Biochemist: The target is an HMA domain-containing protein from the Parcubacteria group.

Target sequence: MNTINFKLDGLSCEACIKIATGCIEEIPGVKEIKIDLATGQAEVVSAAEINLDMIRRSLADTTYKITN

Starting minibinder: MSRLLRHVLRALADELPEPHRERAVRLVERGARRELSDEEIERLAREIGELFREAGVREPVDAVWEHGPPGARARRAVEVIREQAA

The two are predicted to dock like this:
Amino acid sequence: MNTINFKLDGLSCEACIKIATGCIEEIPGVKEIKIDLATGQAEVVSAAEINLDMIRRSLADTTYKITN
Amino acid sequence: MSRLLRHVLRALADELPEPHRERAVRLVERGARRELSDEEIERLAREIGELFREAGVREPVDAVWEHGPPGARARRAVEVIREQAA
């Protein structure tokens, strides 16, 4: 399993978290996503090797931004 | 309907209190069975928006609108929901 941590900007409610989660889940191999609404801290666990560019591309149609 | 559009609509539906939540979820899942035209998407969005108005719930719709549902169809649907819920 591979783990990547990053911060998302633009989250303000649980629906926003669910939308971001749905986008990231489309990346092949993603197994678990945890997003903290209060801090924007996110953790993605994947069976495949993934990186921040793949996550950024999954969110490209949104205004949610990776800020680290 | 596309996977992403369905996901956005389900995320919003889950923000409603019962019994409005169950009604909204049923609308989304019924629409998810097939491809929808742009007009059918707008009609579905108006039905969901009416449930938000009836429940008096606005904040999640405004938040999702502000920060961008992904894709033009999802963005239009949320716009219609927001207008109807007003």
């Amino acid at each position: 399993m591979n783990t990547i941590n990053f911060k998302l900007d633009g989250l303000s409610c649980e629906a926003c978290i669910k939308i971001a989660t749905g986008c990231i889940e489309e990346i092949p191999g993603v197994k678990e996503i945890k997003i903290d609404l209060a801090t924007g801290q996110a953790e993605v666990v994947s069976a495949a090797e993934i990186n921040l560019d793949m996550i950024r591309r999954s969110l490209a149609d949104t205004t949610y931004k990776i800020t680290n | 309907m596309s996977r992403l559009l369905r996901h956005v609509l389900r995320a919003l539906a889950d923000e409603l209190p019962e019994p409005h939540r169950e009604r909204a979820v049923r609308l989304v899942e019924r629409g998810a069975r097939r491809e929808l035209s742009d007009e059918e998407i707008e009609r579905l969005a108006r039905e969901i928006g009416e449930l938000f108005r009836e429940a008096g719930v606005r904040e999640p719709v405004d938040a999702v609108w502000e920060h961008g549902p992904p894709g033009a169809r999802a963005r239009r649907a949320v716009e219609v929901i927001r207008e109807q819920a007003a």

Structural biologist: Structures and outcomes alike are computed rather than measured, with each effect judged by comparing predicted interfaces.

Biochemist: What does changing the binder's Gly56 to Arg do?

Structural biologist: Gly56 sits in a loop with no steady target contact. The variant ranks about the same, so the starting design remains the running best. Arginine finds no partner either.

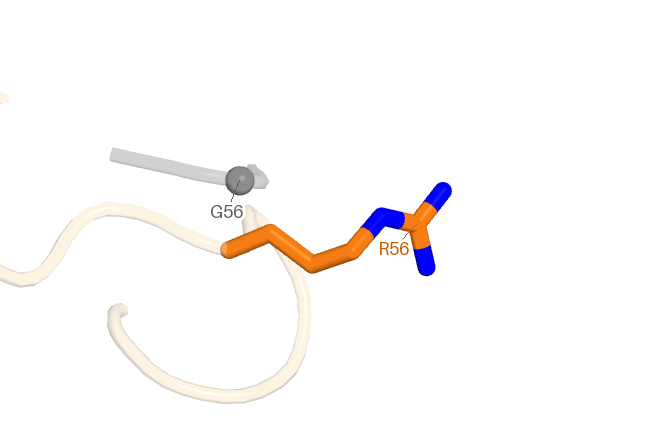
Gly56 to Arg, with the old side chain gray and the new orange; target residues, blue in close-ups, are too distant to appear. In every panel, a dashed line is a polar contact in that particular model; a bond that most other predictions lack is treated as absent in the text.

Biochemist: And Phe52 to His with Glu66 to Arg?

Structural biologist: Phe52, in helix 3, has no lasting target contact; Glu66, in helix 4, grazes target Thr63. The pair ranks higher and is carried forward. Arg66 brushes target Ser12 and Thr63, and binder Leu4 now meets target Glu26. These small changes don't clearly explain the gain or show which substitution matters.

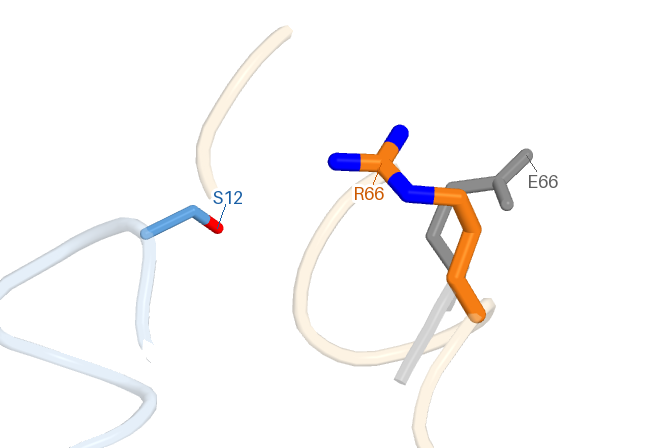
Glu66 to Arg, beside target Ser12.

Biochemist: What about Arg3 to Gln, Ala11 to Pro, Leu12 to Phe and Arg66 to Lys?

Structural biologist: In helix 1, Arg3 forms salt bridges with target Glu25 and Glu26 and hydrogen-bonds to target Gly22's backbone. Ala11 rests against target Ala15 and Lys18, while Leu12 and Arg66 make only glancing contact. This ranks far lower, with no reliable placement on the target. Lost salt bridges or a proline-distorted helix could be responsible.

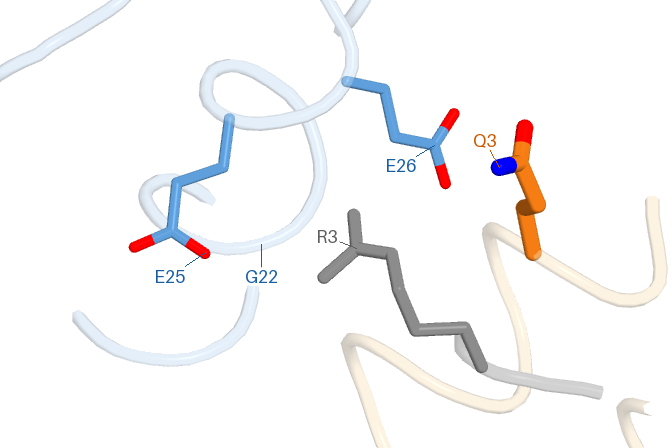
Arg3 to Gln, with target Gly22, Glu25 and Glu26.

Biochemist: And Leu12 to Asn alone?

Structural biologist: Leu12 only brushes target Ala15. The variant ranks far lower, and its binding mode is uncertain. Leucine's shape and hydrophobicity probably support helix 1 within the binder, a job that suits polar asparagine poorly.

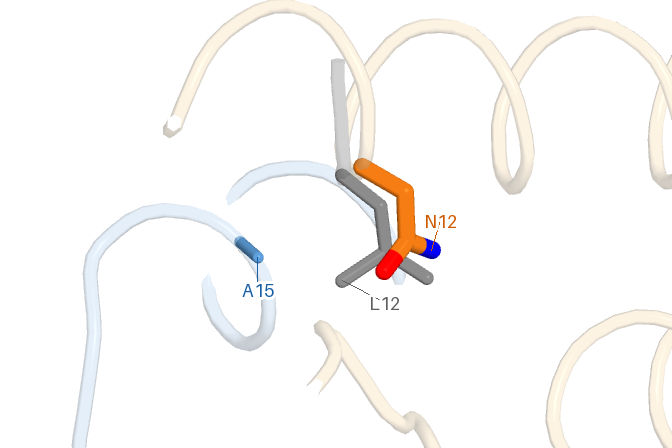
Leu12 to Asn, overlaid on the earlier pose near target Ala15.

Biochemist: How about Val64 to Asn with His67 to Ser?

Structural biologist: Val64, in helix 4, lies against target Ala15 and Ile19. His67, in the following loop, hydrogen-bonds to target Gly10 and Thr63 and touches target Tyr64. Together the substitutions rank far lower, leaving no convincing complex. Asparagine may suit that hydrophobic patch badly, and serine may be too short to replace histidine.

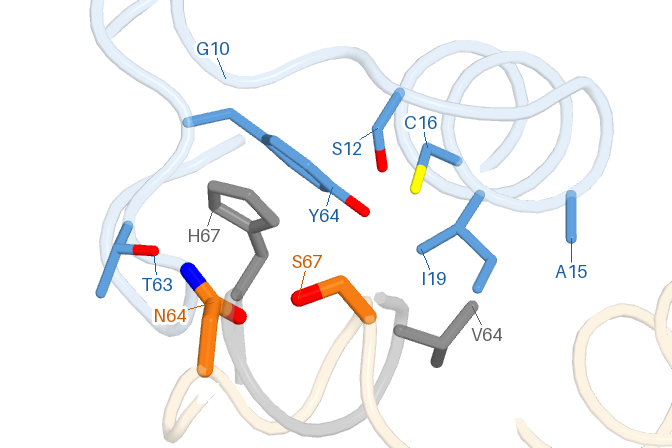
Val64 to Asn and His67 to Ser on the earlier pose, with target residues including Gly10, Ala15, Ile19, Thr63 and Tyr64.

Biochemist: What happens with Leu4 to Ile and Leu12 to Lys?

Structural biologist: Leu4, in helix 1, contacts target Glu26, and Leu12 grazes target Ala15. The result ranks far lower and has no dependable pose. A charge at position 12 could disturb the binder's own packing, though Ile4 may contribute.

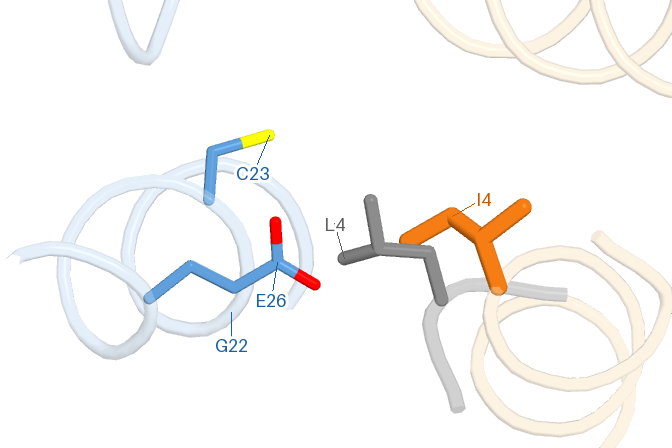
Leu4 to Ile on the earlier pose, with target Gly22, Cys23 and Glu26.

Biochemist: And His7 to Gln, Val8 to Leu, Ala63 to Val and Arg75 to Tyr?

Structural biologist: His7 hydrogen-bonds to target Lys18's backbone and rests on target Gly22, while Val8 covers target Ile19. Ala63 skims target Ser12, Cys13 and Cys16; Arg75 has no steady partner. This variant ranks far lower, without a clear docking position. The larger side chains at 8 and 63 might crowd a close fit.

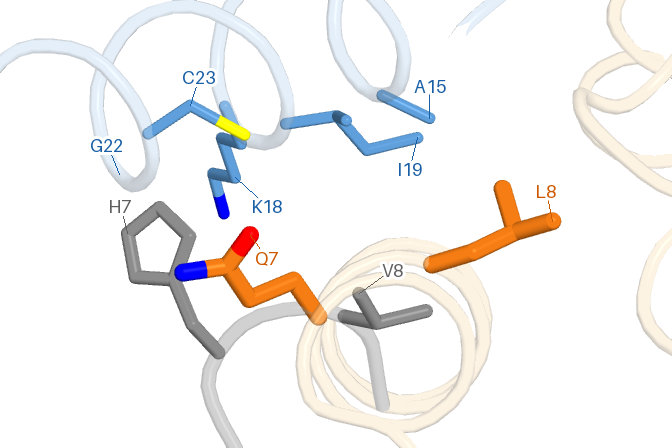
His7 to Gln and Val8 to Leu, with target residues including Lys18, Ile19 and Gly22.

Biochemist: What about Pro70 to Lys?

Structural biologist: This loop proline sits against target Ile19 and Cys23. The variant ranks far higher and becomes the running best. The binder shifts, and Lys70 lies along target Asp61, Thr62 and Thr63, hydrogen-bonding to the backbones of target Ala60 and Asp61. Binder His7 gains a hydrogen bond to target Glu26, and binder Leu4 moves to target Asp61, though binder Arg3 loses its bridge to target Glu25. Unlike proline, lysine has a backbone NH to donate, which may help the loops pair despite the like charge of target Lys65 nearby.

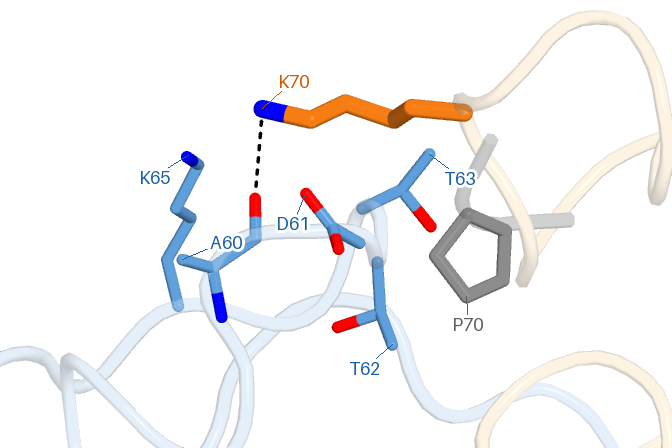
Pro70 to Lys, with the old binder overlaid on the new pose beside target Ala60, Asp61, Thr62, Thr63 and Lys65.

Biochemist: How do Val8 to Ala, Glu15 to Asp, Gly68 to Ala and Pro69 to Lys fare?

Structural biologist: Val8 touches target Ile19, and Glu15 forms a salt bridge with target Lys18. Gly68's backbone hydrogen-bonds to target Thr63, while Pro69 skims target Asp61 and Thr62. The combination ranks far lower and cannot be placed with confidence. Shorter side chains may loosen helix 1's fit, or the loop may change shape.

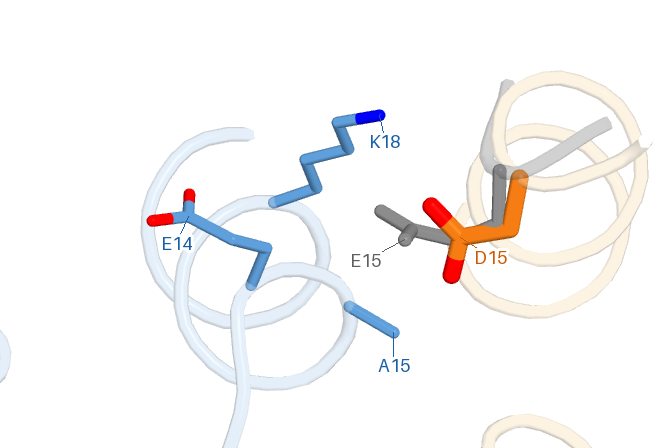
Glu15 to Asp, with target Glu14, Ala15 and Lys18.

Biochemist: And Ala11 to Trp, Asp14 to Tyr, His67 to Ser and Gly68 to Ala?

Structural biologist: Ala11 nestles against target Ala15 and Ile19, and Asp14 against target Lys18. The backbones of His67 and Gly68 bond to target Tyr64 and Thr63, respectively. This set ranks far lower, with no trustworthy pose. Tryptophan may not fit alanine's space, although its effect isn't isolated.

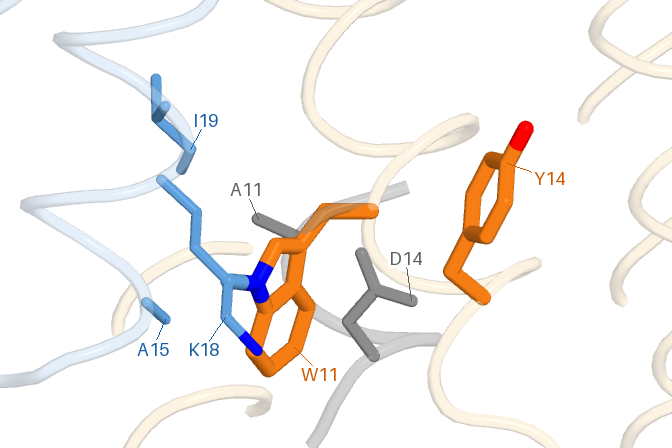
Ala11 to Trp and Asp14 to Tyr, with target Ala15, Lys18 and Ile19.

Biochemist: What of His7 to Arg with Lys70 to Asp?

Structural biologist: His7 contacts target Gly22, Cys23 and Glu26, and Lys70 follows the target loop around Asp61. The pair ranks far lower, its docking unresolved. Arginine may be too long there, and target Asp61 may repel the new aspartate.

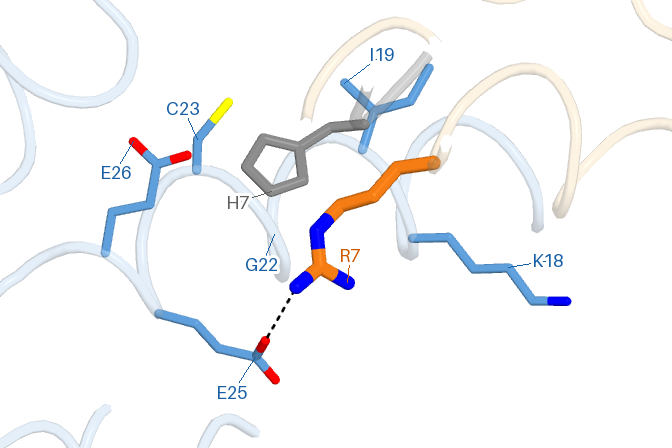
His7 to Arg, with target residues including Gly22, Cys23 and Glu26.

Biochemist: And Arg73 to Glu?

Structural biologist: Arg73, in helix 5, makes no steady target contact. The ranking is essentially unchanged, so the running best stays. Glutamate doesn't engage the target either, probably why reversing the charge matters little.

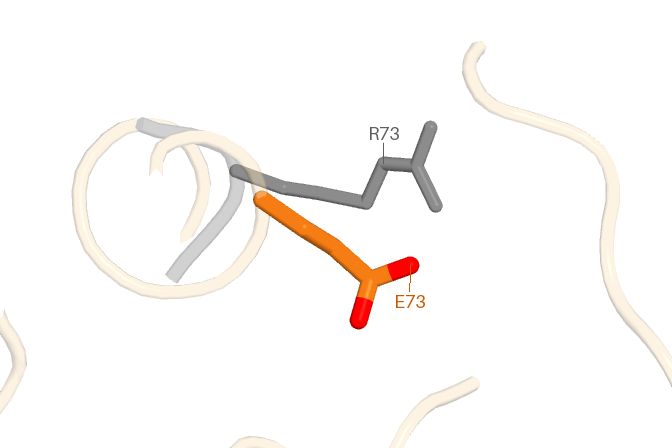
Arg73 to Glu, with no target residue close enough to draw.

Biochemist: What about Gln84 to Glu?

Structural biologist: Gln84, further along helix 5, also lacks a target partner. The variant ranks about level and isn't kept. The added charge likewise stays out of the interface.

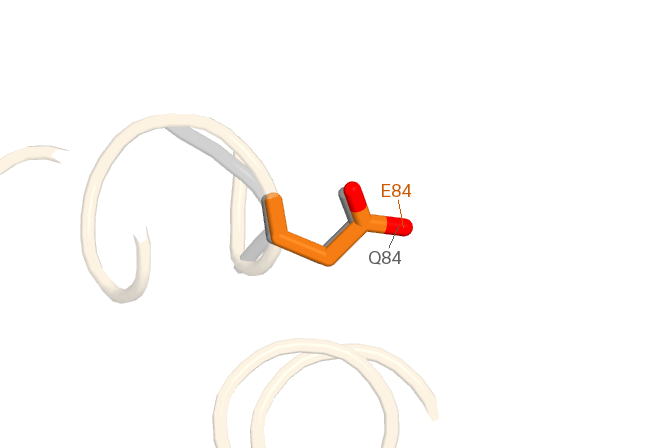
Gln84 to Glu, with no target residue nearby.

Biochemist: And Ala72 to Glu?

Structural biologist: Ala72, in the same helix, has no regular target contact. The ranking hardly moves, and the running best stands. Glu72 gains no partner, though binder His67 now hydrogen-bonds to target Ser12 instead of resting against it.

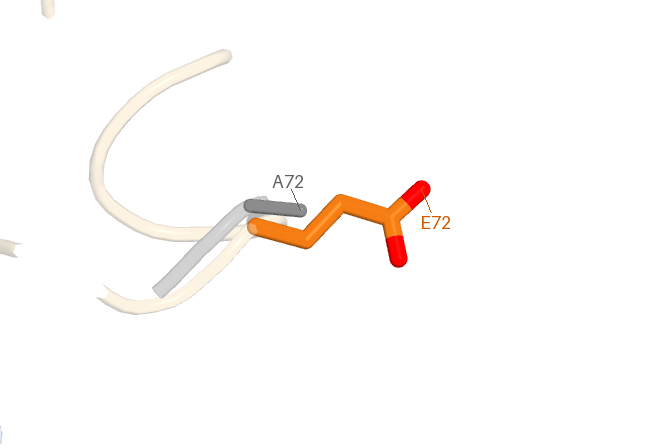
Ala72 to Glu, with no target residue in range.

Biochemist: How about Glu15 to Ile, Gly71 to Leu, Ala72 to Glu and Arg73 to Glu?

Structural biologist: Glu15, in helix 1, touches target Ala15 and pairs with the charge of target Lys18. Loop residue Gly71 grazes target Asp61, and the other two lack steady contacts. This ranks higher, and all four are carried forward. Ile15 gives up the salt bridge but lies against target Ala15 and Lys18, while Leu71 still only grazes. Isoleucine plausibly suits alanine's methyl group and lysine's hydrocarbon stem. Each glutamate is neutral alone, which suggests position 15 or 71 without settling the credit.

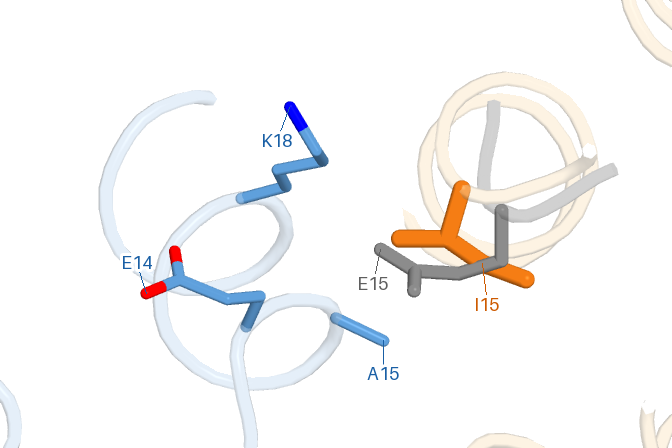
Glu15 to Ile, with target Glu14, Ala15 and Lys18.

Biochemist: What does Gly68 to Leu do?

Structural biologist: Gly68 hydrogen-bonds through its backbone to target Thr63. Leucine ranks lower and is dropped. It only brushes that threonine, and binder His67's backbone bond switches from target Tyr64 to Thr63. Glycine probably permits a close approach that larger residues hinder.

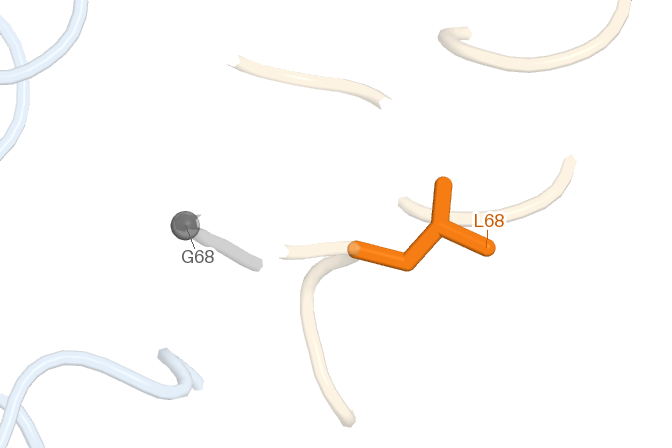
Gly68 to Leu, with the old binder overlaid on the new pose and no target residue close enough to draw.

Biochemist: And Arg3 to Tyr, Leu12 to Met, Asp14 to Gln and Ile15 to Leu?

Structural biologist: Arg3 forms a salt bridge with target Glu26, and the others sit around target Ala15 and Lys18. The variant ranks far lower. Tyr3 touches target Cys23 and Glu26 and bonds to target Ser58's backbone, but the salt bridge is gone. Gln14 keeps contact with target Lys18, Leu15 loses it, and Met12 has no steady contact. Binder His7 also loses its packing against target Cys23 and Glu26, so helix 1 may sit less snugly overall.

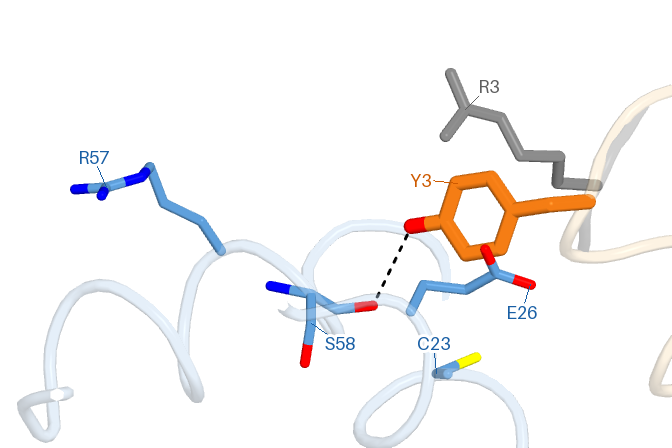
Arg3 to Tyr, with target Cys23, Glu26, Arg57 and Ser58.

Biochemist: Which design is best overall?

Structural biologist: The one carrying Glu15 to Ile, Phe52 to His, Glu66 to Arg, Pro70 to Lys, Gly71 to Leu, Ala72 to Glu and Arg73 to Glu. It ranks far higher than the start, with a confidently predicted interface.

Its sequence: MSRLLRHVLRALADILPEPHRERAVRLVERGARRELSDEEIERLAREIGELHREAGVREPVDAVWRHGPKLEEARRAVEVIREQAA

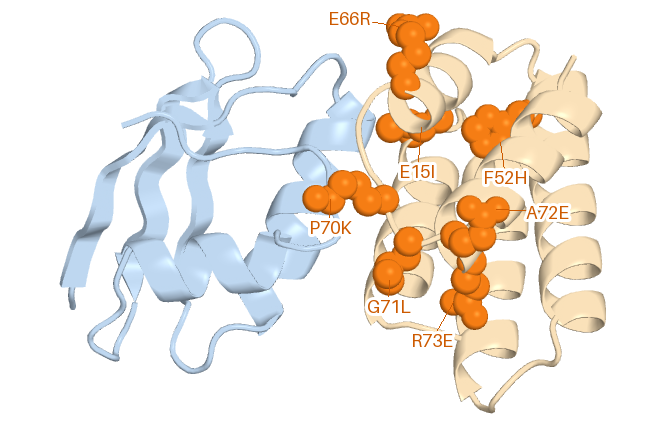
The final complex, target pale blue and binder pale orange, with side chains that differ from the start as orange spheres.

Biochemist: So what does this target want from a binder?

Structural biologist: The predictions favor two contact regions. Along the target helix, they favor compact hydrophobic side chains: binder Val8, Ala11 and Val64 around target Ile19, and binder Ile15 against target Ala15 and Lys18. Binder Arg3 and His7 supply a positive charge and a hydrogen bond for target Glu26.

Along the target loop from Asp61 to Tyr64, they favor backbone hydrogen bonds from binder His67, Gly68 and Lys70. Single substitutions support glycine over leucine at 68 and, strongly, lysine over proline at 70.

They also favor keeping binder Leu12, despite its slight contact. Bulk or proline at binder position 11, a polar residue at 64 and an acid at 70 look best avoided, though that evidence comes only from combined substitutions.